The target was a (2Fe-2S)-binding protein.

Target sequence: MNRIELKVNGIRISREVDDNTRLLDFLREDLRLTGTKEGCSVGECGACTVIMNEKSVCSCLLLAAQCHGAEITTIEALQHDAVGKKLQNAFVRHGGVQCGFCTPGVLMSTKALLDQNPQPSDSEICEALEGNLCRCTGYQPIITSIKAILKA

Starting minibinder sequence: NEYERQIREVERRIAVLNVRHEAILRLIKAAHRRLREAQMEGEESGEEVEMSDADEAAVERNKRRLYAVNLRIARLLRRRNRLEDALAAERAAQ

None of these binders was made or tested; all structures and binding effects are computed predictions.

The first candidate carried R75H, in the binder's second helix, and its predicted recognition of the target was far poorer than the starting design's. R75 had only grazed target D19, yet with histidine the binder could not be placed reliably. A shorter, mostly neutral side chain may have lost a longer-range attraction to that aspartate.

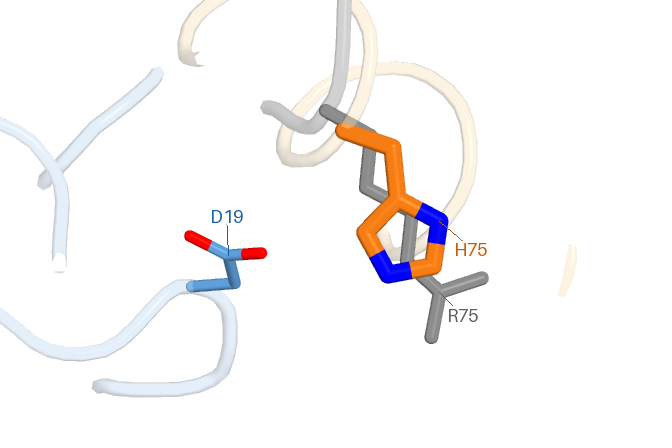
R75H beside target D19, with the old side chain in gray, the new one in orange and target residues in blue. Throughout, dashed lines are the polar contacts of just the one model drawn; the discussion ignores those that don't recur across predictions.

The R78I candidate, also built on the starting design, looked like a much worse binder in the prediction. R78, a turn further along the second helix, had formed a salt bridge with target D19. Isoleucine has no charge to offer a carboxylate, which may be why no convincing complex emerged.

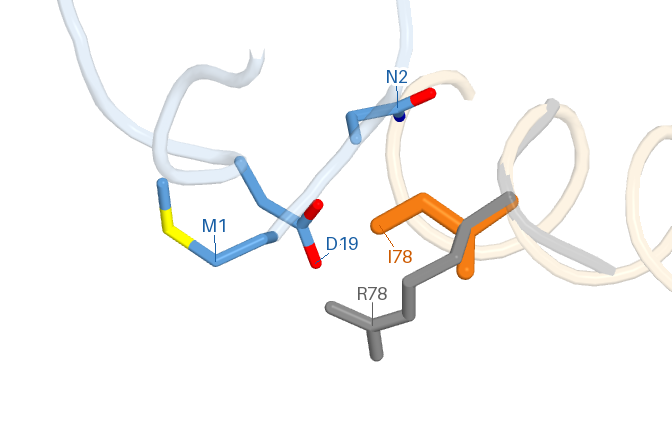
R78I laid onto the earlier design's pose, with target M1, N2 and D19.

The replacement D85Y seemed to hurt predicted binding badly. Near the end of the second helix, D85 had made a salt bridge with R3 on a target strand. With tyrosine, the binder's position became uncertain, plausibly because a bulky neutral ring could not stand in for the negative charge.

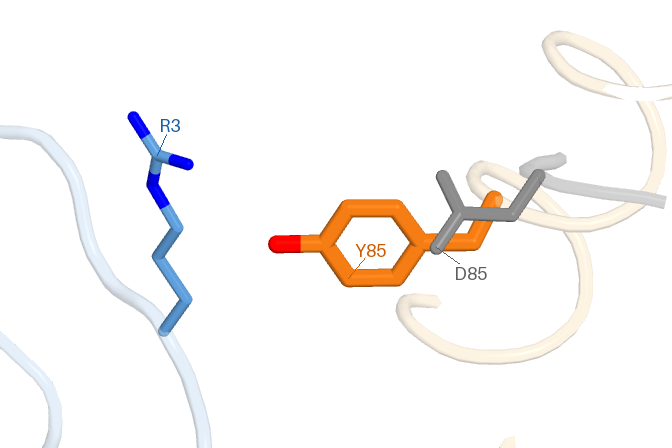
D85Y shown with target R3.

In the R78F candidate, modelled recognition was far poorer than in the starting design, still the best so far. Phenylalanine removed the salt bridge to target D19, and no dependable arrangement was found. An aromatic ring had now fared like isoleucine, suggesting that hydrophobic surface was no substitute for arginine's charge here.

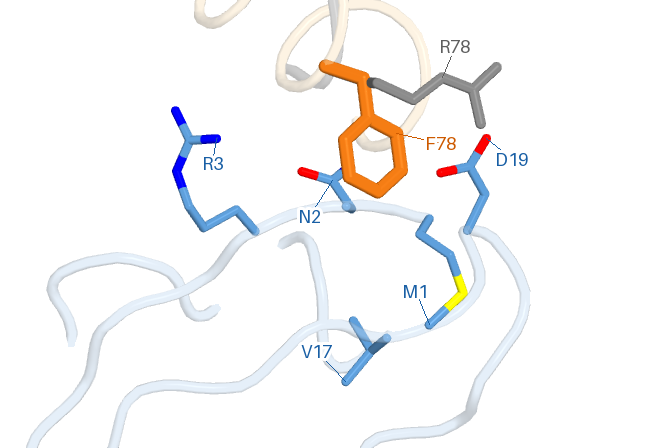
R78F laid onto the earlier design's pose, among target M1, N2, R3, V17 and D19.

The candidate combining R33Q and L71E was predicted to be a much worse binder. R33, on the first helix, had formed a salt bridge with target E130, while L71, on the second, had rested against target D19, N20 and L63. The variant had no clear binding geometry. Losing a charge pair or bringing a glutamate near target D19 could each have been costly, and the two effects could not be separated.

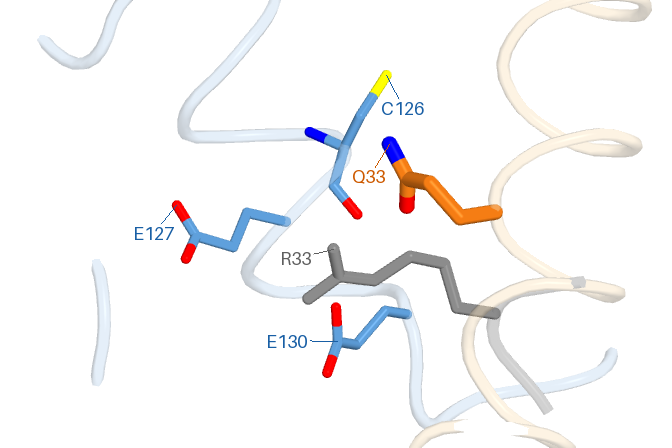
R33Q shown with target C126, E127 and E130.

A74F appeared to do severe harm to computed binding. This second-helix alanine had sat against target D19 and used its backbone to hydrogen-bond with target N2. Where a backbone comes that close to its partner, there is often little room for a large ring, so crowding may explain why the variant could not be positioned with confidence.

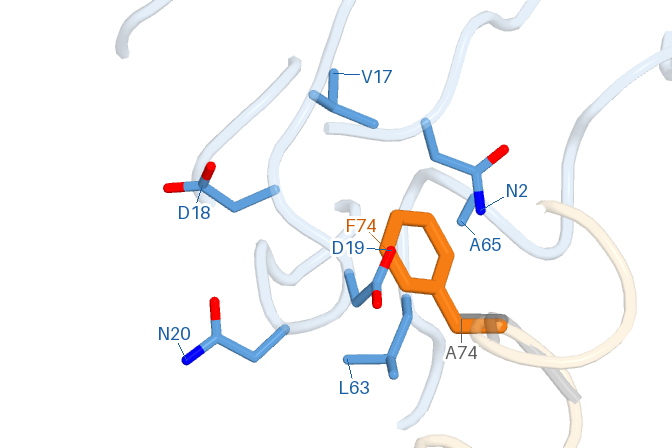
A74F laid onto the earlier design's pose, with nearby target residues including N2, D19, N20 and L63.

With Y67F, predicted recognition was about equal to that of the best design so far. Y67, on the second helix, had only brushed target N20 and L63, whereas phenylalanine lay against target R22, L61 and L63. Elsewhere, binder R36 traded its packing on target E130 for a hydrogen bond to that residue's backbone. The hydroxyl seemed dispensable, but the added contacts brought no clear gain, and the replacement was not kept.

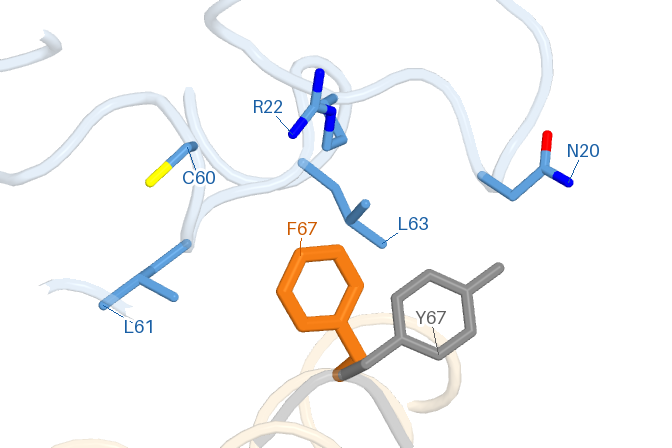
Y67F shown with target N20, R22, C60, L61 and L63.

The R75N candidate was modelled as a far weaker binder. Arginine's marginal contact with target D19 again gave way to an ill-defined complex. Both asparagine and histidine sacrifice reach and a dependable positive charge, which fits an electrostatic role, although the contact alone did not explain so large a loss.

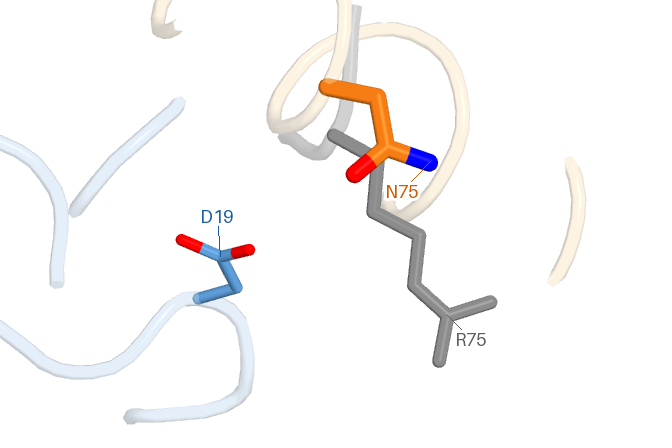
R75N shown with target D19.

L77D was predicted to hurt binding greatly. On the second helix, L77 had made only glancing contact with target N2, A65 and Q66, and the aspartate variant had no reliable placement. Aspartate is costly to shield from water and is a poor helix former; either property could have mattered.

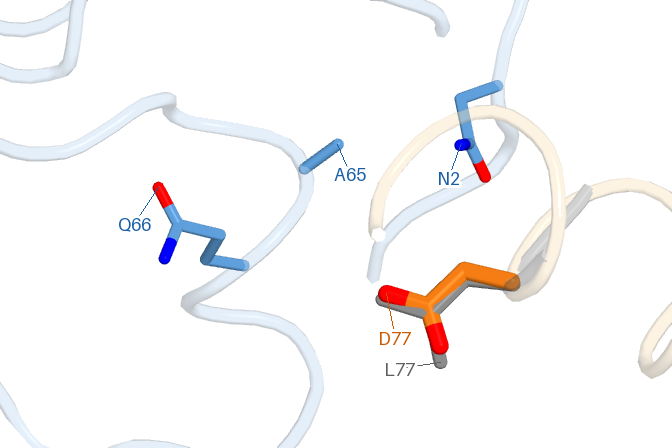
L77D laid onto the earlier design's pose, with target N2, A65 and Q66.

In the R36K candidate, computed recognition was essentially unchanged. R36, on the first helix, had packed against target C126, E130 and Y139. Lysine lay against target L129, E130 and Y139 and hydrogen-bonded to the L129 backbone. One long, positively charged side chain apparently served as well as the other, and the starting design stayed in place.

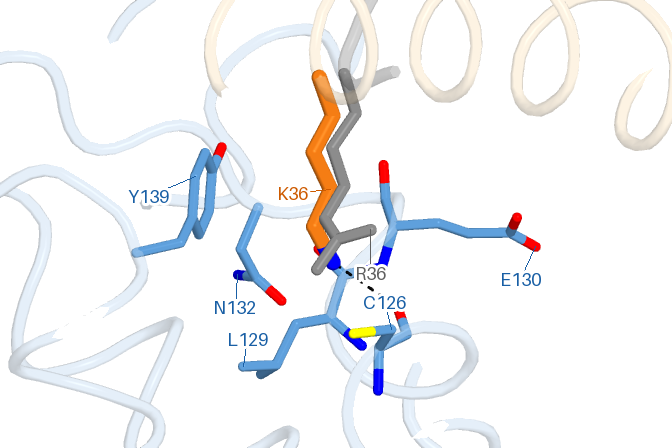
R36K shown with target C126, L129, E130, N132 and Y139.

The L77V candidate looked like a better binder in the prediction. Where leucine had skimmed target N2, A65 and Q66, valine settled against target H68, and binder I73 gained a contact with target Q66. A compact nonpolar side chain may have let this stretch of helix fit more closely, without the cost of aspartate's charge. This became the best design so far.

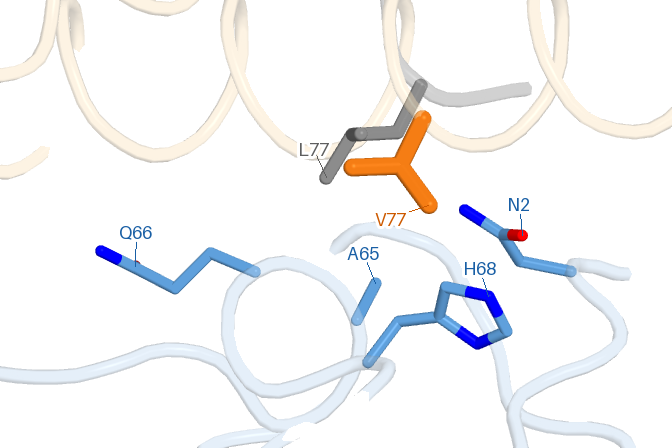
L77V shown with target N2, A65, Q66 and H68.

Adding R36M to that design seemed to help predicted binding. In the V77 background, binder R36 had packed only against target Y139, but methionine reached target C126, L129, E130 and Y139. Neighbours on the first helix gained contacts too: K29 with target E130, R33 with target C126, and L35 with target L133. Since lysine had made no difference, the likely lesson was that this patch preferred a nonpolar side chain despite its glutamate. R36M was carried forward with L77V.

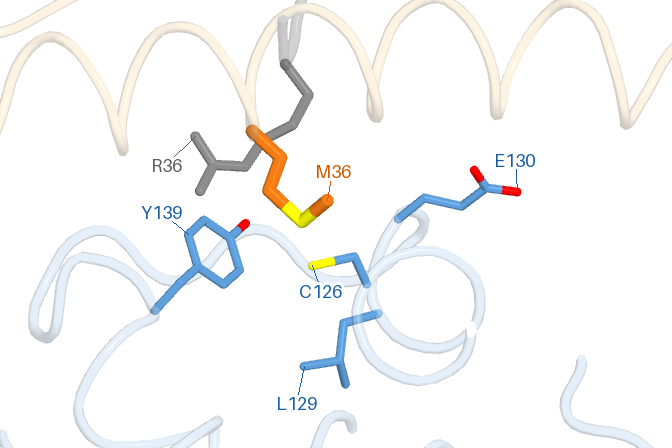
R36M shown with target C126, L129, E130 and Y139.

With K63S and N70Y together, expected recognition fell far below that of the best design so far. On the second helix, K63 had leaned on target L61. N70 had hydrogen-bonded to the target's L61 backbone and to Q66, while packing against L63 and Q66. No trustworthy complex was obtained. Tyrosine probably could not reproduce the small amide's bonding geometry, but the shortening at position 63 might also have contributed.

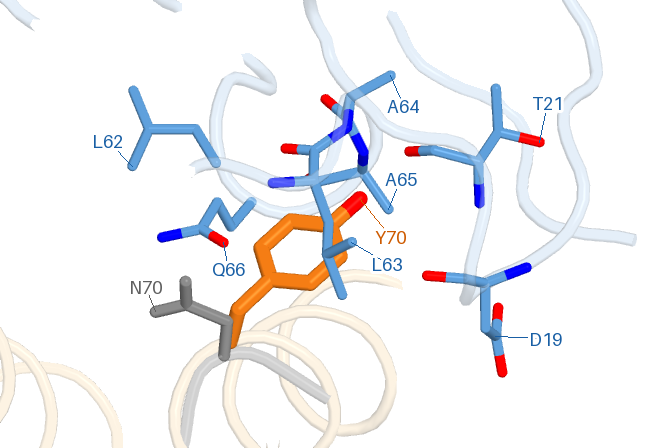
N70Y laid onto the earlier design's pose, with nearby target residues including L62, L63, A65 and Q66.

The candidate pairing R33Y with R78V looked like a much worse binder in the calculation. Binder R33 and R78 had formed salt bridges with target E130 and D19, respectively, so each helix lost a charge pair, and the binding mode became uncertain. Earlier results at position 78 made R78V a reasonable suspect, but the share due to R33Y remained unknown.

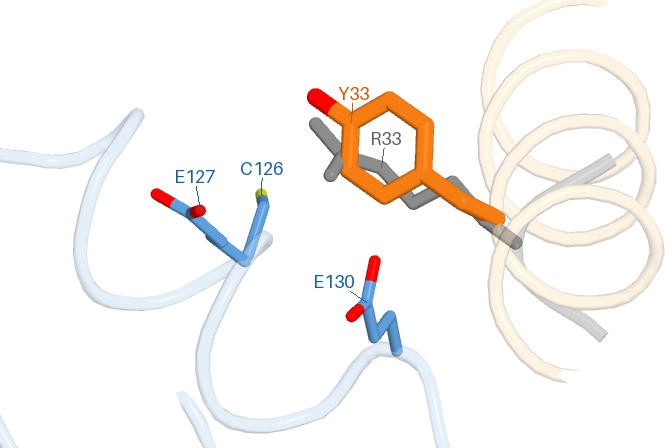
R33Y shown with target C126, E127 and E130.

N81Q appeared to weaken predicted binding sharply. N81, on the second helix, had hydrogen-bonded to the backbone of target R3, whereas glutamine merely grazed target N2. Binder H32 gained a hydrogen bond to the target's E130 backbone, but binder L71 and I73 lost their packing on target N20 and Q66, and binder A74 lost its hydrogen bond to target N2. One extra methylene seemed enough to misplace the amide and unsettle the helix's other contacts.

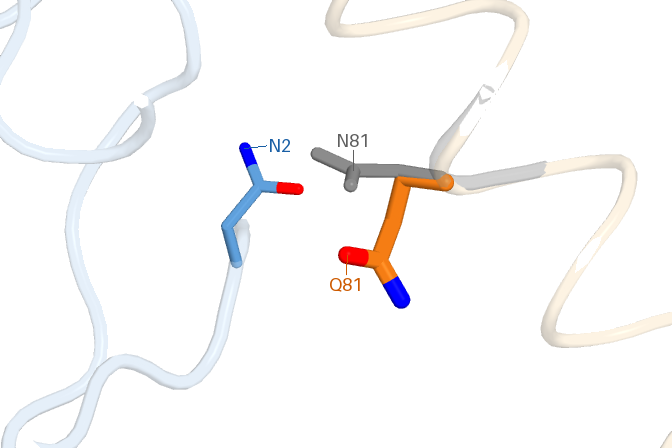
N81Q beside target N2, with the old binder laid onto the new pose.

In the candidate with M36F and V77L, modelled recognition improved over the best design so far. Phenylalanine covered the same target residues as methionine, C126, L129, E130 and Y139, while the restored leucine gave up target H68 for its original light contacts. Binder H32 now met target C45, and binder Q39 and E43 hydrogen-bonded to target Y139, the latter to its backbone. The packing gained earlier by binder K29, R33 and I73 disappeared. An aromatic ring may have suited the patch beside target Y139, though this comparison did not separate the replacements. Both were kept.

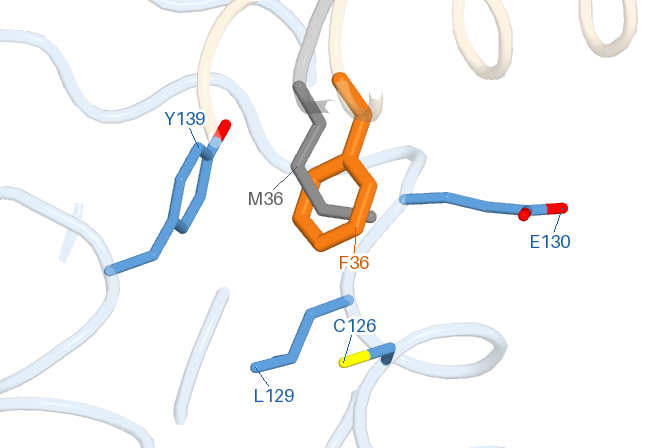
M36F shown with target C126, L129, E130 and Y139.

The H21L candidate, built on that design, was predicted to be a far worse binder. H21, on the first helix, had lightly touched target L61, L62 and Q66, and leucine retained only the faint Q66 contact. Binder H32 shifted from target C45 to E44, and binder Y67 lost its packing on target L63. These modest changes did not readily explain the size of the loss.

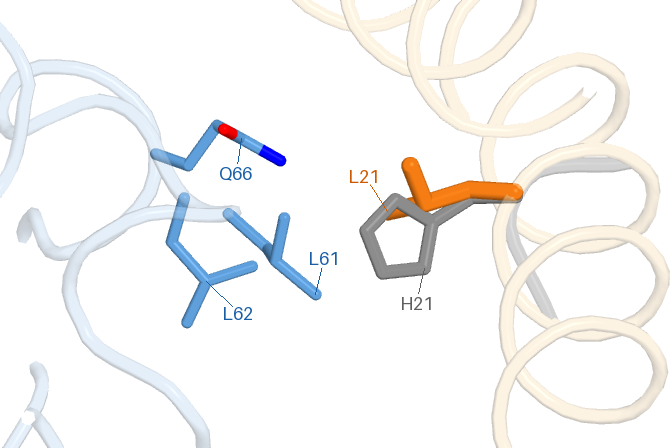
H21L shown with target L61, L62 and Q66.

A74G seemed very damaging to computed binding. Alanine had still packed against target D19, with its backbone bonded to target N2, but the glycine variant found no well-defined position. Glycine removes the methyl group and tends to loosen a helix. Together with A74F, this suggested a narrow size tolerance, and alanine was retained.

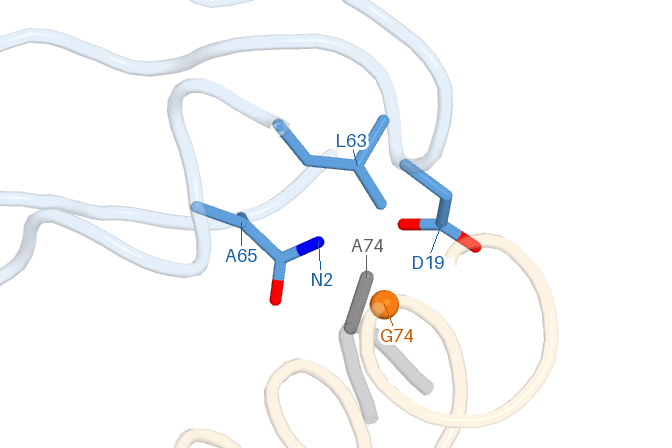
A74G shown with target N2, D19, L63 and A65.

The best design overall was the one produced by M36F and V77L: NEYERQIREVERRIAVLNVRHEAILRLIKAAHRRLFEAQMEGEESGEEVEMSDADEAAVERNKRRLYAVNLRIARLLRRRNRLEDALAAERAAQ

Because position 77 had returned to leucine, it differed from the starting design only by R36F. Its predicted binding was far better than the start's, with a confidently modelled interface, so the net gain could be assigned to that single replacement.

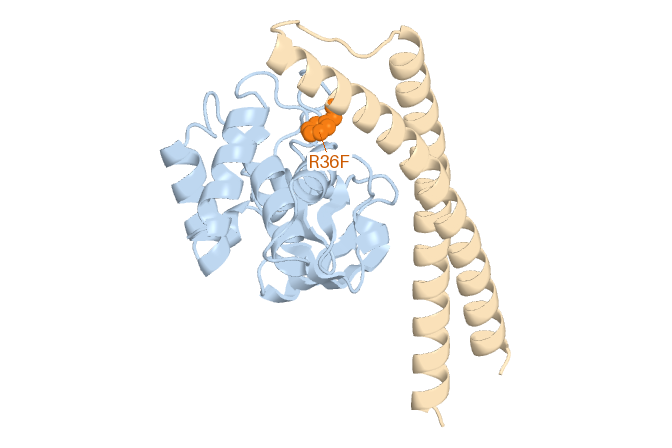
The whole final complex, with the target in pale blue, the binder in pale orange and the side chain that differs from the start as orange spheres.

On the binder's first helix, the predictions favored a large nonpolar side chain at position 36, phenylalanine in the best design, facing target C126, L129, E130 and Y139. Around it, binder L35 covered target L133, M40 lay against target Y139 and I143, and the polar Q39 and E43 hydrogen-bonded to target Y139. Binder R33 and E50 formed salt bridges with target E130 and R135, although neither was varied alone.

On the second helix, the predictions favored keeping matched charges and short amides: R78 opposite target D19, D85 opposite target R3, N81 at the target's R3 backbone, and probably N70 at its L61 backbone. Position 74 did best with alanine, position 77 accepted valine or leucine, and position 67 tolerated either tyrosine or phenylalanine. Binder H21 and R75 were worth preserving despite their sparse contacts. The changes to avoid were removing those charge pairs, lengthening the amide at 81, putting aspartate at 77, and making 74 either bulky or glycine.